Researcher: The site on this Bacillales phosphate transport regulator is largely helical, and it mixes many glutamates and a few basic residues with hydrophobic side chains. How does a nanobody cover such a surface without burying charges that have no partner?

The target is: MIFNRSKDSVFYHTLVEAASNIVEAMQLFRQNVETLQHKEDYAEKLKDLENKGDEFTHILIRELNSTFVTPMDREDIKELAIKLDDILDGVEACASRFVYYNVEKTTPYLMQFAELLEKVAEHLQEAFIALQKREFPTIQNLVVEINLVENQADRLMRQSVGSLFEEQKDPVELIKMKELYEKLEGVTDSAEDLADVLESVVMKYA

The starting nanobody is: DVQLQESGGGLVQAGGSLRLSCAASGSTSGIWSMGWWRQAPGKEREFVARIDHRGNTFLADSVKGRFTISIDSAENTLALQMNRLKPEDTAVYYCFASEGLYYWGQGTQVTVSS

Predicted starting complex, target first:
Amino acid sequence: MIFNRSKDSVFYHTLVEAASNIVEAMQLFRQNVETLQHKEDYAEKLKDLENKGDEFTHILIRELNSTFVTPMDREDIKELAIKLDDILDGVEACASRFVYYNVEKTTPYLMQFAELLEKVAEHLQEAFIALQKREFPTIQNLVVEINLVENQADRLMRQSVGSLFEEQKDPVELIKMKELYEKLEGVTDSAEDLADVLESVVMKYA
Amino acid sequence: DVQLQESGGGLVQAGGSLRLSCAASGSTSGIWSMGWWRQAPGKEREFVARIDHRGNTFLADSVKGRFTISIDSAENTLALQMNRLKPEDTAVYYCFASEGLYYWGQGTQVTVSS
């Protein structure tokens, strides 16, 4: 019991740390978007968090290769790790684009996406903590909350892109902002996909 | 749904002060942040100030030190105290409340004469 718990603890702990890393990334992304006056510094910090996320993925894969009996299906652990990385890669990709697209002014749409991403990251972190504690009804409720956030992000993406085609006179700015709004919604899609994997895991092991 | 009612706009001399208010009603329990954006004639909306549900405040550099944002949770009322007003502060000020997506007020005109 005690010895088996230490192996299970590494997998759950690393998943919680990866989810916590995403919360930190979304907080930095929100801070960046509030002014966009320090976008180079924030892009560097977000790249550092992306590299840290790669380290958590490496830890999970290494433990899978050295562990005979795992606390959940190996394919589920791999898929959770991949989806966590996709979320982080997506937000870093947006932050780097603020720099090389030279996005100088925030918009109400960017601010709304940043809040939605921070909200969904907090729900994911809570879901992985609940998974570690085997609090399965909590995970089911958080999956519902994550799906609601993705629905809001989808509506926001349609509103923001629609507004660009209606109001934006500069086609270069339209292209930049359309890509950014679509990519930010794509990050929430990745979070919803991760929540689906979590729900499947709960159904297997509850 | 959240409904927002703004008040307190008007005409003021440069160097003067105004206090904007925004009353929130309806389904307000899910509001995660509130704040202000402004729009001058012929310009895009510009961020002014935001307060989140934990009480953290964020102000645009152009208003930092002159404007203060606060919320009365019991009254569901957001306030923006604007001091040492300048002609470039002239704009329509829009209150927002966020549940992730924004609800917007109707806007209130602030005009700062030189």

Modeller: Every structure and binding effect discussed here is a computational prediction, not a measurement. Residues are numbered sequentially along each chain, without an antibody numbering scheme.

Researcher: Compared with the start, does S98P+L101V improve binding?

Modeller: No, predicted binding declines sharply. In the starting CDR3, S98 hydrogen-bonds to target E115, and L101 rests against target Q152, R155 and L156. The candidate cannot be placed reliably. Proline may constrain the loop and valine may lack reach, but their effects cannot be separated.

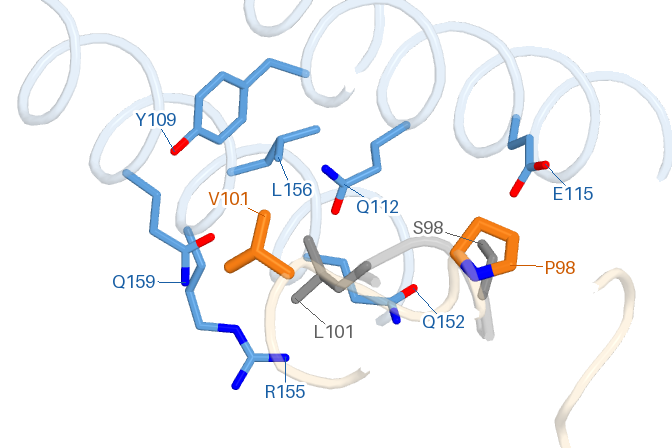
S98P+L101V overlaid on the earlier pose near target E115, Q152 and L156, with old side chains gray, new ones orange and target residues blue. Dashes in these pictures mark polar contacts in a single prediction; the discussion ignores those that don't recur across predictions.

Researcher: Would you call F58N a stronger or weaker binder?

Modeller: Stronger, by prediction, and it becomes the running best. In CDR2, F58 lies against target E34. Asparagine keeps that contact and adds a hydrogen bond to target R30, so a small amide probably suits this charged spot better than a ring. Elsewhere, binder W32, F47 and R50 gain contacts with target E122, E34 and R30 respectively, though R50 loses its salt bridge to E34.

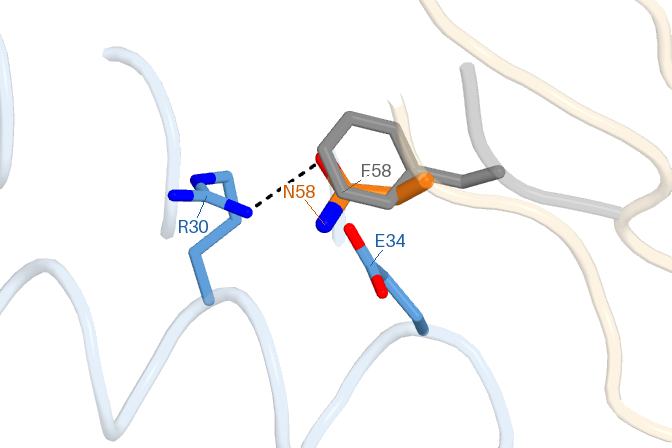
F58N beside target R30 and E34.

Researcher: In what direction, if any, does L101S+Y102T move binding?

Modeller: Far downward in the model. In CDR3, L101 covers target Q152 and L156, while Y102 contacts target P108 and Q112 and makes a backbone hydrogen bond with the latter. No dependable arrangement emerges for the candidate. Shrinking both side chains plausibly removes too much packing surface.

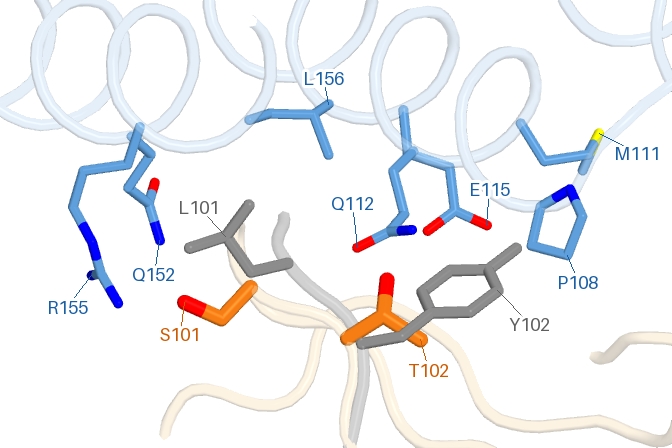
L101S+Y102T overlaid on the earlier pose near target P108, Q112, Q152 and L156.

Researcher: Does R50Y tighten or loosen the modelled complex?

Modeller: It loosens it. R50, in CDR2, sits near the like charge of target R30 but forms a salt bridge with target E115. Tyrosine hydrogen-bonds to R30 instead, and binder N58 switches its hydrogen bond from R30 to target E34. The salt bridge may be worth more than relief from the repulsion.

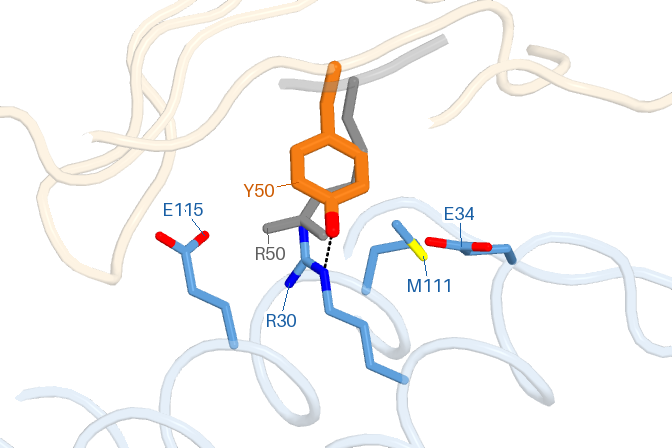
R50Y among target R30, E34, M111 and E115.

Researcher: Is W32Q a weaker or stronger partner?

Modeller: Weaker, the prediction suggests. W32, in CDR1, spans target E115, K119 and E122, whereas glutamine reaches only K119. Binder E99 also loses its backbone hydrogen bond with K119. New polar links from binder R50 and N58 to target E34 apparently cannot replace the broad ring.

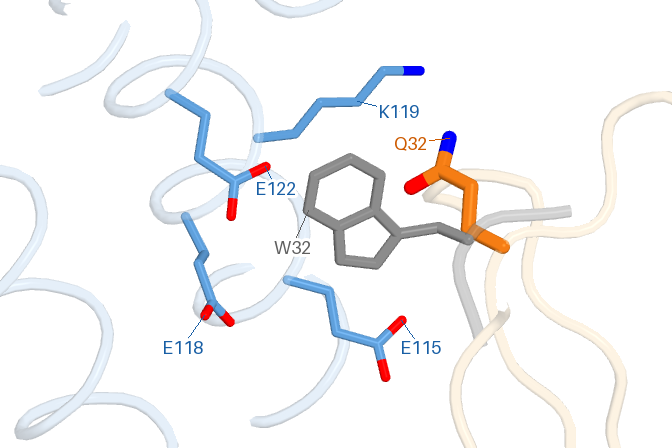
W32Q facing target E115, E118, K119 and E122.

Researcher: Before I order S98D, does it hurt binding?

Modeller: Yes, predicted binding suffers badly. Serine's hydrogen bond to target E115 gives way to a carboxylate against a carboxylate, so repulsion is the likely cause. Binder Y102 gains a hydrogen bond to E115, but binder W32 loses contact with that glutamate.

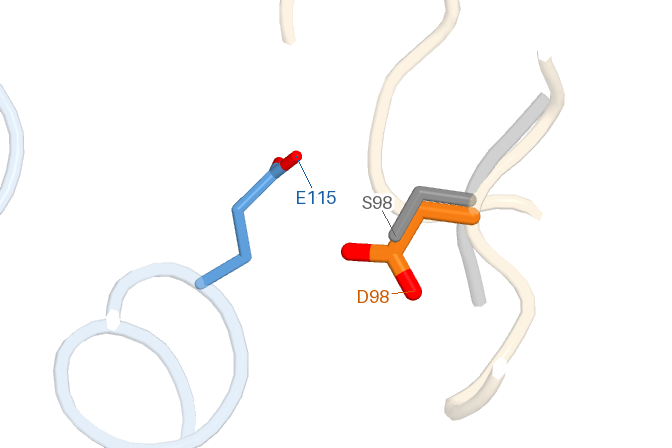
S98D next to target E115.

Researcher: Against the running best, does W32R+N58Y improve binding?

Modeller: No, computed binding declines steeply. Arginine only grazes target K119, where tryptophan lies across the helix. Tyrosine keeps the contact with target E34 but lacks asparagine's hydrogen bond to target R30. Binder S33 and R54 also lose their links to target E115 and E122 respectively. Either edit could contribute.

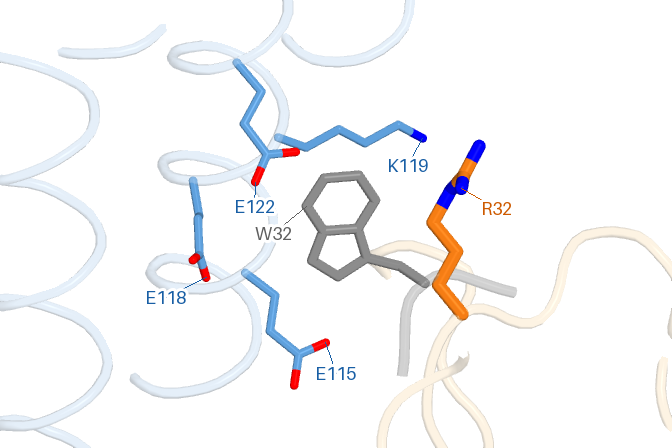
W32R with target E115, E118, K119 and E122.

Researcher: Would Y102H make a stronger or weaker binder?

Modeller: Much weaker, as modelled. Histidine keeps the interactions with target Q112, trades target P108 for M111, and gains a hydrogen bond to target E115. Binder D52 also ends up near the like charge of target E118. These contacts do not readily explain so large a drop.

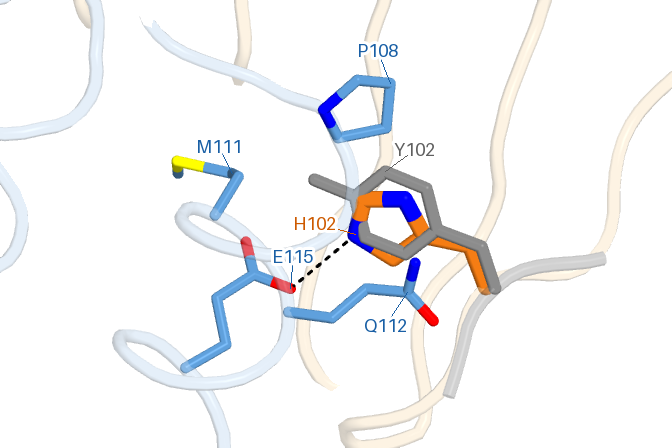
Y102H among target P108, M111, Q112 and E115.

Researcher: Which way, if any, does F96L+Y102Q move binding?

Modeller: Steeply downward, by prediction. F96, in CDR3, only brushes target E115, while Y102 lies on target P108 and Q112. The candidate's placement is too uncertain to read contacts from. Removing both rings may cost loop support as well as packing.

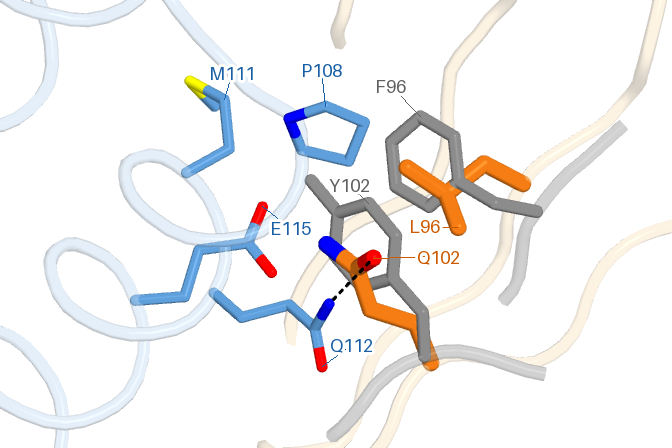
F96L+Y102Q near target P108, M111, Q112 and E115.

Researcher: In the model, does S98A+G100Y tighten or loosen the complex?

Modeller: It tightens the modelled complex, and both edits join F58N in the running best. Alanine gives up the hydrogen bond to target E115. G100, in CDR3, hardly meets the target, but tyrosine nestles against target L116, K119, L148, V149 and Q152 and hydrogen-bonds to E145. Binder H53 and Y102 gain hydrogen bonds to target E122 and E115 respectively. Filling that partly hydrophobic patch is a plausible explanation, though neither edit is tested alone.

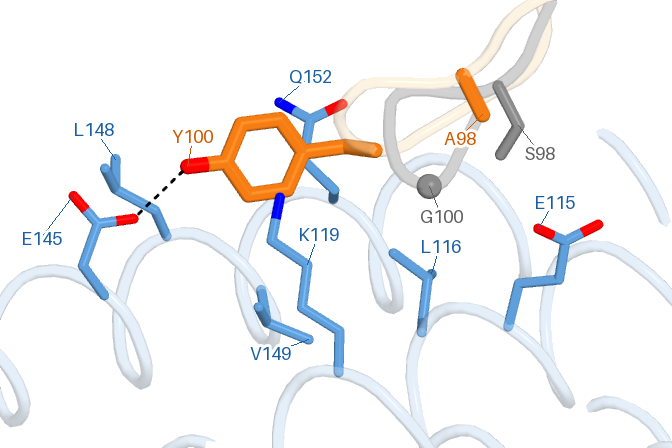
S98A+G100Y with target E115, L116, K119, E145, L148, V149 and Q152.

Researcher: Is H53R+L101R a weaker or stronger partner?

Modeller: Far weaker, it appears from the model. At CDR2 position 53, arginine loses histidine's hydrogen bond to target E122 and finds no lasting partner. At binder position 101, it abandons target L156 and merely skims Q152. Despite a new salt bridge from binder R50 to target E118, adding positive charge seems insufficient on this acidic surface.

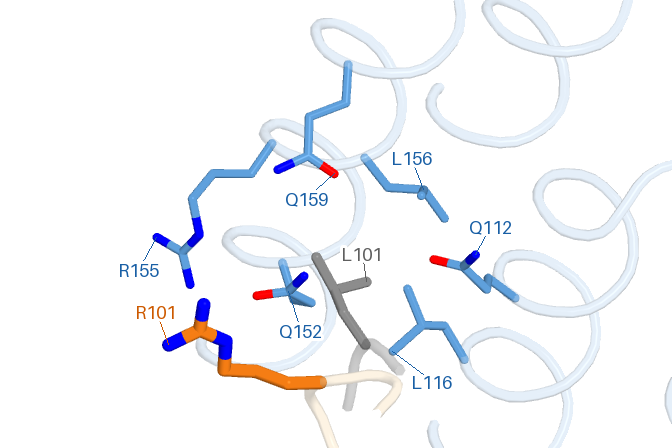
L101R near target Q152, R155 and L156.

Researcher: Before R50K goes on the order sheet, does it hurt binding?

Modeller: Yes, expected binding suffers greatly. Arginine leans on target R30 and pairs with target E115, while the lysine candidate has no trustworthy docking position. Charge is conserved, so arginine's reach and flat, hydrogen-bonding head probably matter.

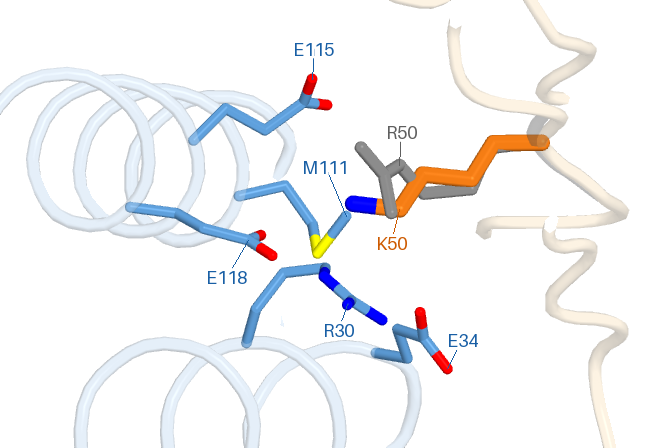
R50K overlaid on the earlier pose near target R30, E34 and E115.

Researcher: Does Y102F improve on the running best?

Modeller: No, predicted binding falls a long way. Phenylalanine still touches target Q112 and E115 and adds L116 and Q152, but the hydrogen bond to E115 and the backbone one to Q112 disappear. Binder H53 and E99 lose hydrogen bonds too. Since histidine bonds to E115 and still fares poorly, the position may need tyrosine's size and hydroxyl together.

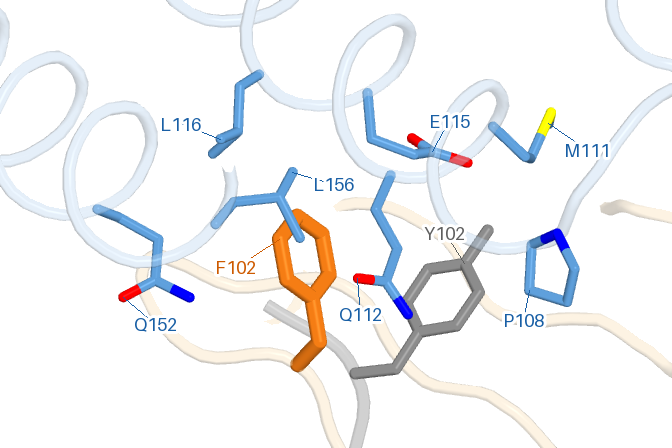
Y102F among target Q112, E115, L116 and Q152.

Researcher: With R50E+E99D, is the binder stronger or weaker?

Modeller: Much weaker in the prediction, which cannot settle on a placement. Glutamate would turn the salt bridge with target E115 into a meeting of like charges. Shortening E99 in CDR3 might also disturb its backbone hydrogen bond with target K119, but each edit's share is unknown.

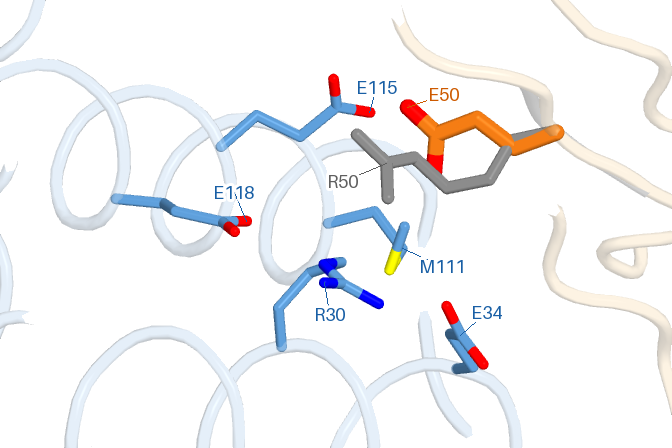
R50E overlaid on the earlier pose near target R30, E34, E115 and E118.

Researcher: In what direction, if any, does N58Y alone move binding?

Modeller: Sharply downward, as computed. Asparagine hydrogen-bonds to target R30 and touches target E34, whereas the tyrosine candidate cannot be positioned with confidence. Together with the original phenylalanine, this suggests that a bulky ring fits less well here, even with a polar tip.

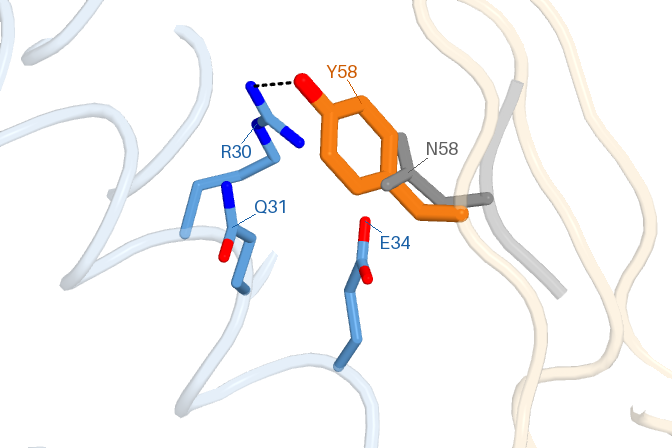
N58Y beside target R30, Q31 and E34.

Researcher: Which design is best overall?

Modeller: F58N+S98A+G100Y, which has a confidently modelled interface and is predicted to bind far better than the start.

Its sequence is: DVQLQESGGGLVQAGGSLRLSCAASGSTSGIWSMGWWRQAPGKEREFVARIDHRGNTNLADSVKGRFTISIDSAENTLALQMNRLKPEDTAVYYCFAAEYLYYWGQGTQVTVSS

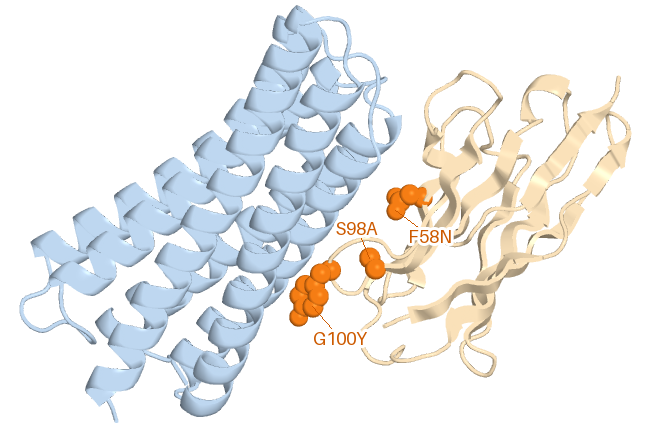
The whole final complex, with the target pale blue, the binder pale orange and the side chains from F58N+S98A+G100Y as orange spheres.

Researcher: What does this target want from a binder?

Modeller: The predictions favor surrounding target E115 with polar partners: binder S33, R50 and Y102. They favor a small amide at binder position 58 facing target R30, and a broad tryptophan at 32 across target E118, K119 and E122. In CDR3 they favor Y100, accompanied by A98, against the patch around target L116, L148 and V149, with binder L101 on target L156. Binder H53 and R54 engage target E122, while framework W37 and W104, which no edit probes, cover target P108.

They argue against an acid at binder position 98, rings at 58, glutamine at 32, and even conservative replacements of R50 or Y102. On this surface, a side chain's reach and shape appear to matter along with its charge.